Substitutions in a minibinder against an Omp19 domain protein

The starting design was a helical minibinder of 78 residues, lying with its first helix and its C-terminal end against an alkaline proteinase inhibitor/outer membrane lipoprotein Omp19 domain-containing protein from Hyphomicrobiales. All structures and binding outcomes here come from computation, and none was measured.

Target: MRRLVRVAFSALLLGASGLSLGVSALHAATKPRLVEQTPHNIVSPGSLAGRYRVFRENEKDTGCLVTLESAGRGRAYLSPACRDQGMVIFDPVAWSYSGGWLVLTARGGHQARFELENTGYWVKEAKEGGKPLMLRKIED

Starting design: QEGGFTPRQLKALYEIMKTLRKRALKKGNKRAAALYQKVIEELEIAIKEGSDKRFIRFLRSLSPEDQEEISKAVKEFY

Predicted structure:
Amino acid sequence: MRRLVRVAFSALLLGASGLSLGVSALHAATKPRLVEQTPHNIVSPGSLAGRYRVFRENEKDTGCLVTLESAGRGRAYLSPACRDQGMVIFDPVAWSYSGGWLVLTARGGHQARFELENTGYWVKEAKEGGKPLMLRKIED
Amino acid sequence: QEGGFTPRQLKALYEIMKTLRKRALKKGNKRAAALYQKVIEELEIAIKEGSDKRFIRFLRSLSPEDQEEISKAVKEFY
Repeated sequence: MRRLVRVAFSALLLGASGLSLGVSALHAATKPRLVEQTPHNIVSPGSLAGRYRVFRENEKDTGCLVTLESAGRGRAYLSPACRDQGMVIFDPVAWSYSGGWLVLTARGGHQARFELENTGYWVKEAKEGGKPLMLRKIED
Repeated sequence: QEGGFTPRQLKALYEIMKTLRKRALKKGNKRAAALYQKVIEELEIAIKEGSDKRFIRFLRSLSPEDQEEISKAVKEFY
């Protein structure tokens, strides 16, 4: 009597667990389109202007954007809704490109250097320290 | 340093400093942990007041060595 009731109860619990997955699919429906950038197709510094998605270790999408402006003094800015603590404190205000390096300059003057990989990710130079940080250009 | 801190930056820095203090204690670095605790306390005041004026004054009152130690430690989160 007690064994059969426990077995049937366990089978009902397994059936209920499958209903919890629907919420995650809704959050995945609006991913931005990525721009293909490779080292061989960067023609000029001006082609680097645009919006960049910010990623951390294991390609974790932070939900942050960095905008590289095309005009004037090479201004940059972080999206207002960004919650990545390192990016918020860094607070990029300028960018430049020289010698294959994309350089972001923080409000406080610190610079971060990025090298483009064939995957299309700009990867922060490991010798600068800190956490892994990657940028990927997205379509406007 | 240029400008002040936005409310978002104060809150981000507060969380970073708490992580740094925990790391310092884990490594047995009591001096760094005490420094970071002072920074945390001043950040709590700045967040509650909605003003960075006191916090900036506190940072500037630190020795150059302590200012550099905080800056270097925070850089690890960039």

On the binder's first helix, Arg8 hydrogen-bonded to the backbone of target Ser79, Pro80 and Cys82 and rested on Pro80 and Val88. Binder Gln9, Ala12 and Ile16 lined a target helix bearing Gln85, Val88 and Ile89. On the fourth helix, Lys75 lay against target His110, and Glu76 and Phe77 met target Lys131. The backbones of Phe77 and the terminal Tyr78 bonded to target Arg56, while the tyrosine ring sat against target Ile89, Phe90 and His110. Each design below was made from, and compared with, the best one so far, which I call the reference.

1. Computationally, the binder carrying Ile16Phe + Lys75Asn bound far less favorably than the reference. Ile16 had rested on target Gln85 and Lys75 on target His110, but the variant had no reliable pose from which to read new contacts. A bulky ring at one site or a shortened side chain at the other could have been responsible.

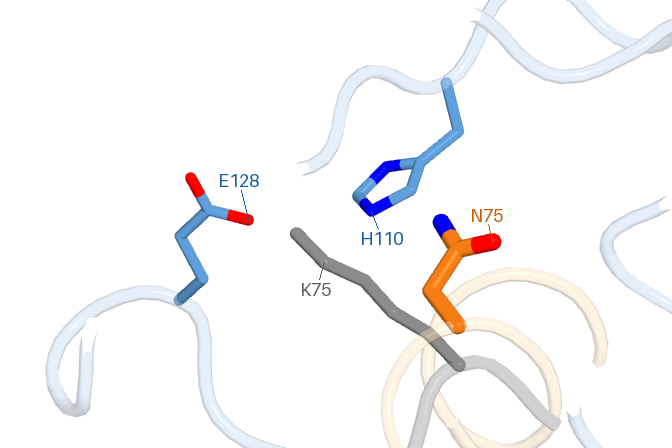
Lys75Asn laid onto the earlier pose near target His110 and Glu128, with the old side chain gray, the new one orange and target residues blue. In every panel, a dashed line is a polar contact in that particular model; the text goes by what most predictions agree on, which may be fewer bonds.

2. With Arg8Phe + Glu76Phe, the predicted association seemed to hold. Phe8 could not make arginine's hydrogen bonds and settled against target Arg83 and Val88 as the binder shifted. Phe76 kept the backbone bond to target Lys131 and added packing on it and Gly130, which may have offset the loss. The reference stayed.

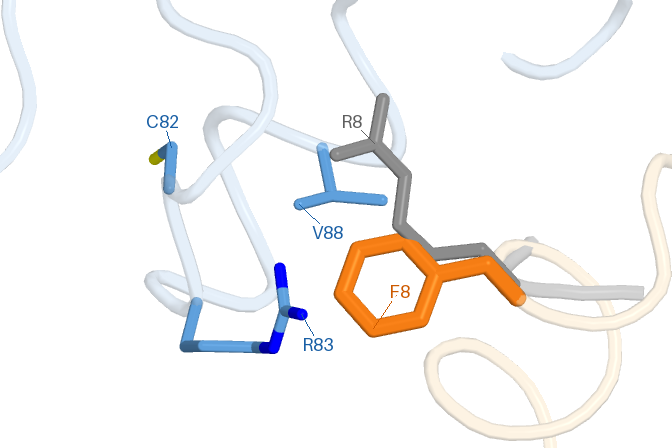
Arg8Phe with target Cys82, Arg83 and Val88.

3. With Glu2Asp + Arg8Phe in place, the model suggested weaker binding. Position 2, in the N-terminal loop, had no lasting target contact either way. Phe8 again gave up the bonds to the target loop, and now lay only on target Arg83. I suspect the missing arginine mattered, although the two substitutions were not separated.

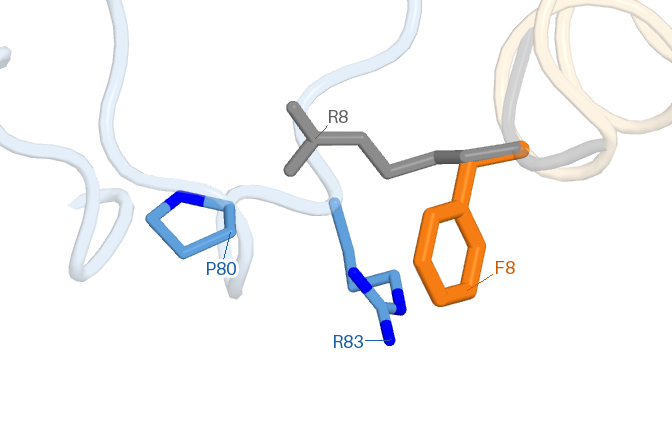
Arg8Phe with target Pro80 and Arg83.

4. I'd call Phe77Ser + Tyr78Val neutral for predicted binding, and neither was kept. Both residues lost their bonds to target Arg56. Ser77 only grazed target Lys131, while Val78 left the tyrosine's site to touch target Gly86 and bond to the Lys131 backbone. Binder Gln9 came off target Val88, but Ile16 reached target Ile89, so the shifted pose perhaps traded one set of contacts for another.

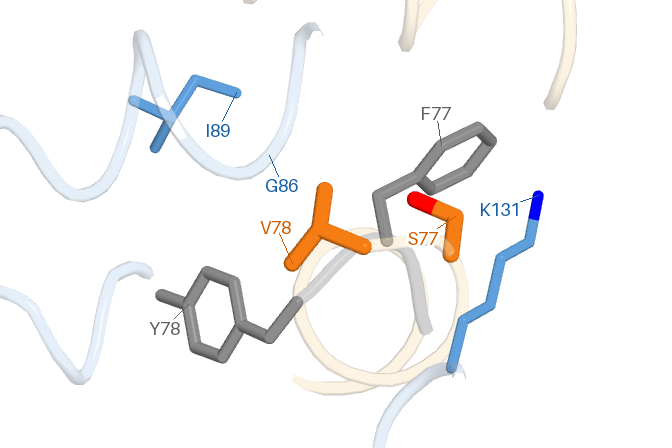
Tyr78Val and Phe77Ser with target Gly86, Ile89 and Lys131.

5. Basically, Arg8Tyr + Ala12Leu pushed predicted binding downward. Tyr8 retained only the contact with target Val88. Leu12 touched the same target residues as alanine, Gln85, Val88 and Ile89, while its neighbors Gln9 and Ile16 lost their packing. The larger side chain may have propped the helices apart, though the lost arginine bonds could equally explain the result.

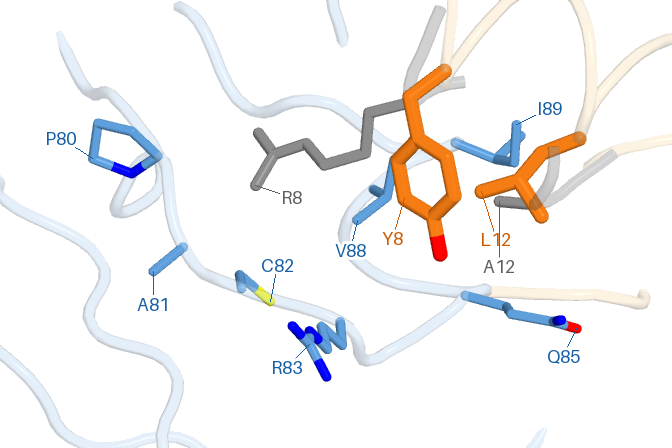
Arg8Tyr and Ala12Leu with target Pro80, Cys82, Arg83, Gln85, Val88 and Ile89.

6. Within the binder, Tyr78Leu decreased the computed affinity. Leucine kept the contact with target Phe90 but left Ile89 and His110, and its backbone bonded to target Lys124 and Lys131 instead of Arg56. It was presumably an imperfect replacement for the broad, flat ring.

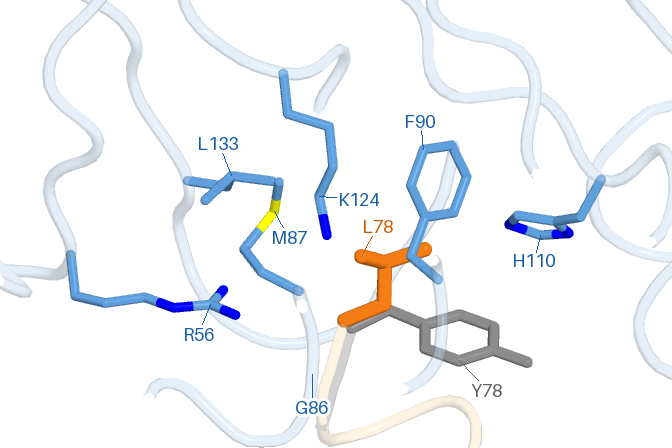
Tyr78Leu with target Arg56, Phe90, His110 and Lys124.

7. In the calculation, the binder carrying Gly4Asp + Tyr78Ile bound comparably to the reference, which stayed. Position 4 made no consistent contact before or after. Ile78 rested on target Phe90 and bonded through its backbone to both Arg56 and Lys124, while binder Phe77 lost its contacts. Its packing resembled leucine's, so the contacts do not clearly explain the different outcomes.

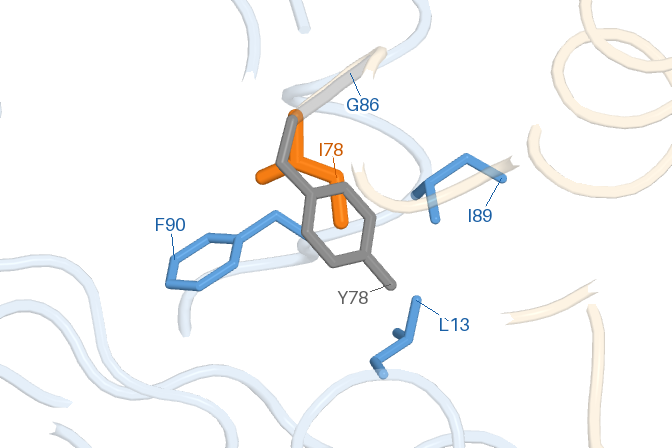
Tyr78Ile with target Gly86, Ile89 and Phe90.

8. With Tyr78His, the modelled association seemed to deteriorate. Histidine preserved the contacts with target Arg56, Phe90 and His110 but missed Ile89. As the binder moved, Leu13 and Ile16 reached target Ile89, Gln9 left target Val88, and Arg8 lost its bond to target Cys82. A smaller, more polar ring probably suited this largely hydrophobic site less well.

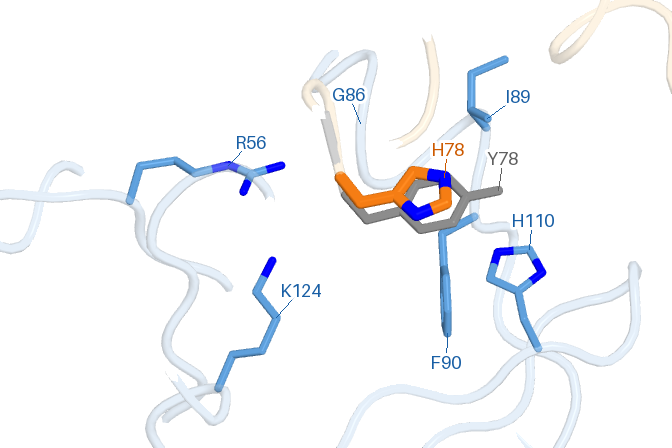
Tyr78His with target Arg56, Ile89, Phe90 and His110.

9. With Tyr78Asp in place, the binder was expected to bind far worse, and no dependable pose emerged. The substitution put a short, charged side chain where a ring had covered target Ile89 and Phe90. Losing that cover and bringing a carboxylate against nonpolar surface would plausibly both be costly.

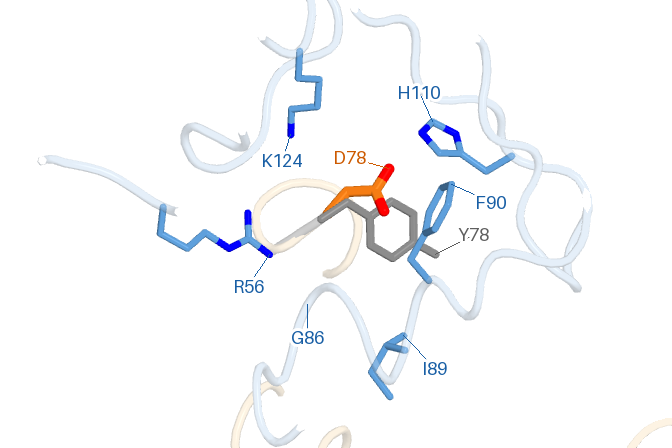
Tyr78Asp laid onto the earlier pose near target Arg56, Ile89, Phe90 and His110.

10. I'd call Glu15Gln a draw in the prediction, so it was not retained. Either side chain on the first helix merely brushed target Gln85, suggesting that the charge mattered little. In the shifted pose, binder Leu13 gained target Ile89, while Glu76 lost its bond to target Lys131 and Phe77 its packing there.

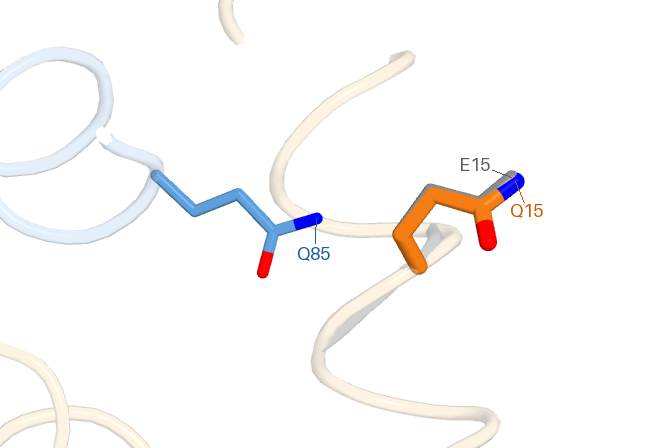
Glu15Gln with target Gln85.

11. Basically, Lys75Arg moved predicted binding upward, and this design became the reference. Lysine had packed on target His110, whereas arginine, with the same charge and a broader tip, only skimmed His110 and Gly130. The pose shifted and binder Phe5 met target Ala11, but the local contacts do not account for the gain.

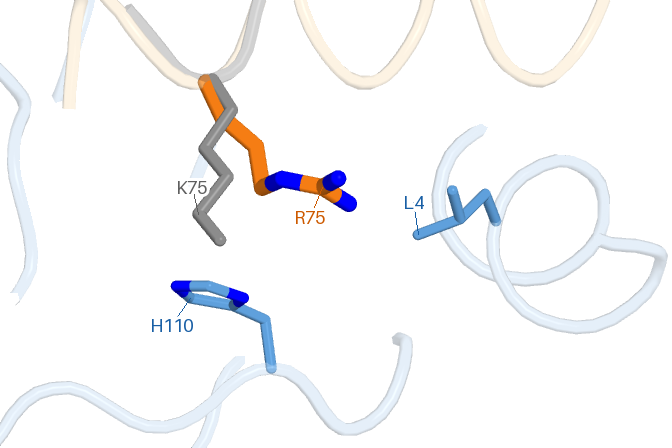
Lys75Arg with target Leu4 and His110.

12. Gln9Phe + Gln67Arg increased the computed affinity, and both went into the new reference. Gln9 had hydrogen-bonded to the target's Val88 backbone and Asp91; the phenylalanine instead lay on target Ile89, as binder Ile16 now did too. Arg67, on the fourth helix, lost glutamine's contact with target Val5, and binder Phe5, Ala12 and Phe77 also shed contacts. Hydrophobic cover of Ile89 is a likely explanation, but the credit belongs to the pair.

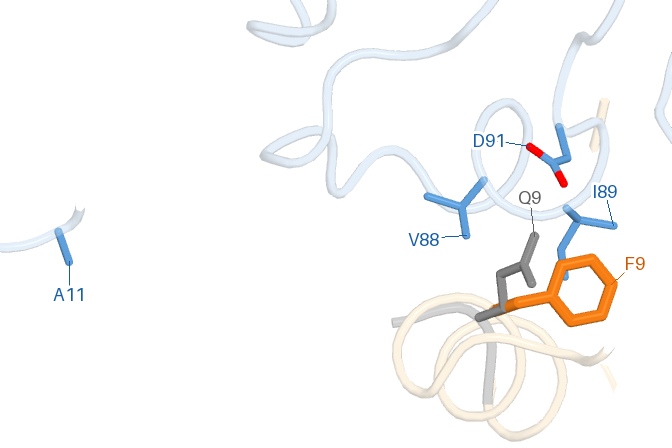
Gln9Phe with target Val88, Ile89 and Asp91.

13. Computationally, the binder carrying Leu13Ala + Ile16Met bound much less favorably than the reference. Leu13 had packed on target Ile89, which alanine could hardly reach. The more flexible Met16 kept Ile89 but lost target Gln85, which binder Phe77 picked up. Together the substitutions probably loosened the hydrophobic face of the first helix.

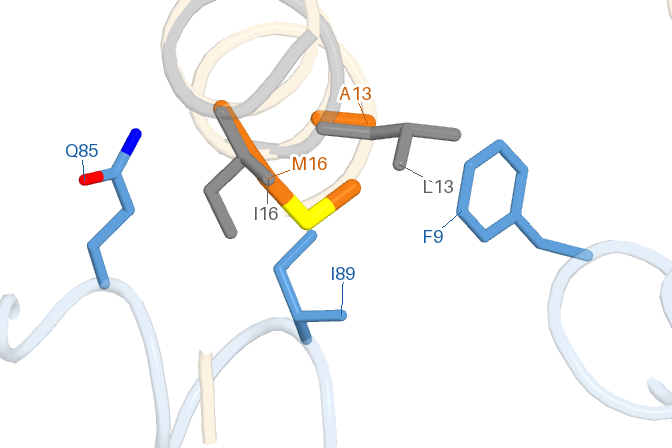
Ile16Met and Leu13Ala with target Phe9, Gln85 and Ile89.

14. With Phe77Tyr + Tyr78Gly, the predicted association fell sharply. Phe77 had made only glancing contacts, and the new hydroxyl group gave position 77 a hydrogen bond to target Gln85. Gly78 kept the backbone bond to target Arg56 but had no side chain to offer Ile89, Phe90 or His110. That vacancy seems the likelier cause.

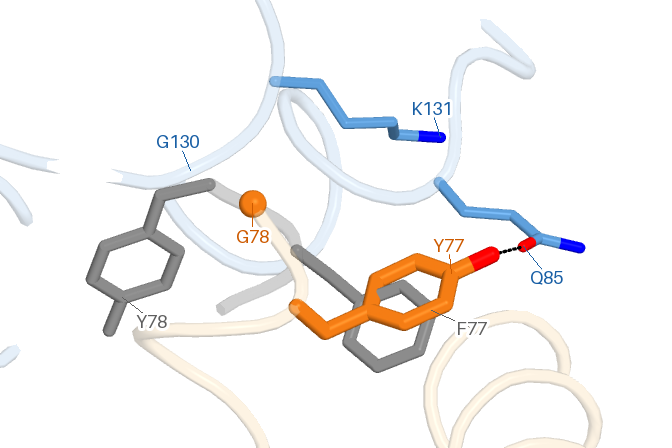
Tyr78Gly and Phe77Tyr with target Gln85, Gly130 and Lys131.

15. With Ile70Leu + Tyr78Phe in place, the model suggested tighter binding, and this became the reference. Position 70, on the fourth helix, stayed clear of the target. Phe78 left target Ile89 and His110 and nestled among Met87, Phe90, Ala112, Lys124, Glu128 and Leu133, its backbone bonded to Arg56 and Lys124. Dropping the hydroxyl may have let the ring bury itself more fully, though an indirect effect of Leu70 cannot be excluded.

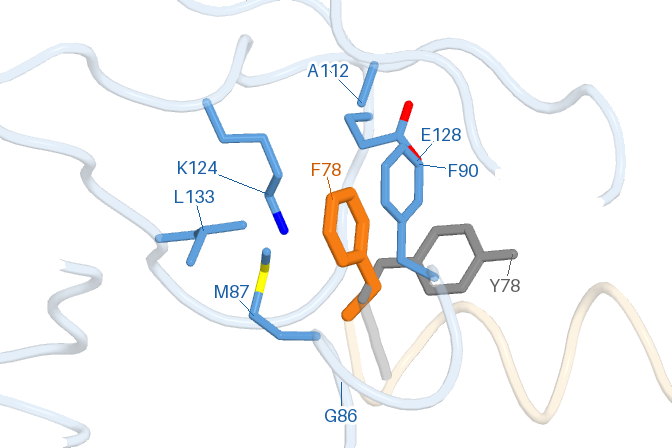
Tyr78Phe with target Met87, Phe90, Ala112, Lys124, Glu128 and Leu133.

16. I'd call Phe9Ile a loss for predicted binding, and the phenylalanine stayed. Isoleucine left target Ile89 for Val88 and Asp91. In the shifted pose, binder Arg75 came off target His110 and Phe78 off target Met87. Hydrophobicity alone was apparently insufficient here, and the ring's reach or shape probably helped seat the binder.

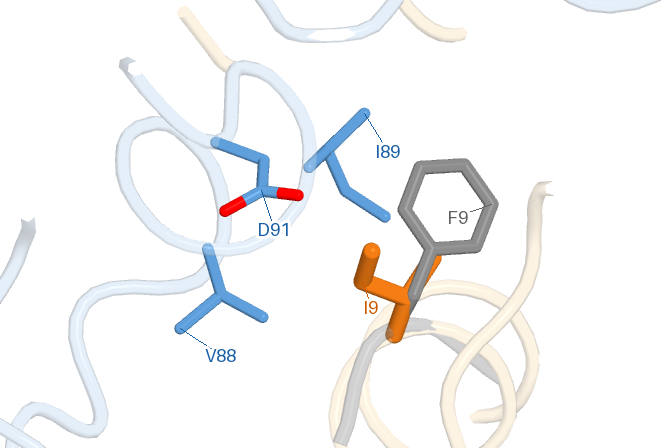
Phe9Ile with target Val88, Ile89 and Asp91.

The best overall was design 15, carrying Gln9Phe + Gln67Arg + Ile70Leu + Lys75Arg + Tyr78Phe. It had a confidently modelled interface and was predicted to bind far better than the starting design.

Final design: QEGGFTPRFLKALYEIMKTLRKRALKKGNKRAAALYQKVIEELEIAIKEGSDKRFIRFLRSLSPEDREELSKAVREFF

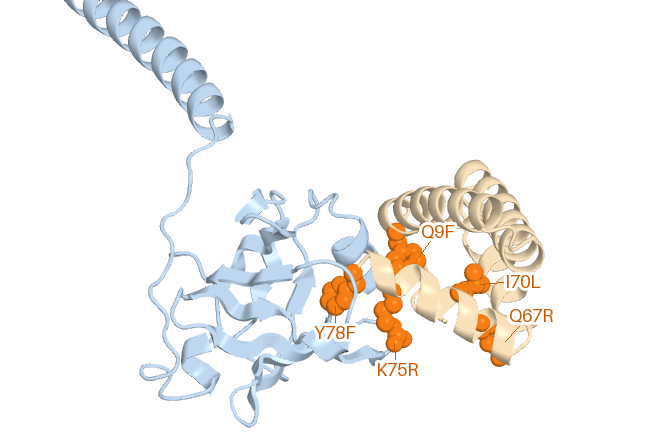
The whole final complex, with the target pale blue, the binder pale orange and side chains that differ from the start as orange spheres.

The predictions favored a binder that covered target Ile89 with a hydrophobic helix face: Phe9, Leu13 and Ile16 around a small Ala12. Beside them, Arg8 supplied hydrogen bonds to the backbone of the target's Ser79–Cys82 loop, despite the like charge of target Arg83 nearby. At the other end, they favored Arg75 beside target His110 and a terminal Phe78, its ring among target Met87, Phe90, Ala112 and Leu133 and its backbone held by Arg56 and Lys124.

They argued against aspartate, histidine or leucine at binder position 78 and isoleucine at position 9. Glycine at 78, alanine at 13, leucine at 12, phenylalanine or methionine at 16 and asparagine at 75 also look worth avoiding, though each was seen only in a pair. Valine or isoleucine at 78 was tolerated alongside another substitution, and aromatic replacements for Arg8 at best broke even.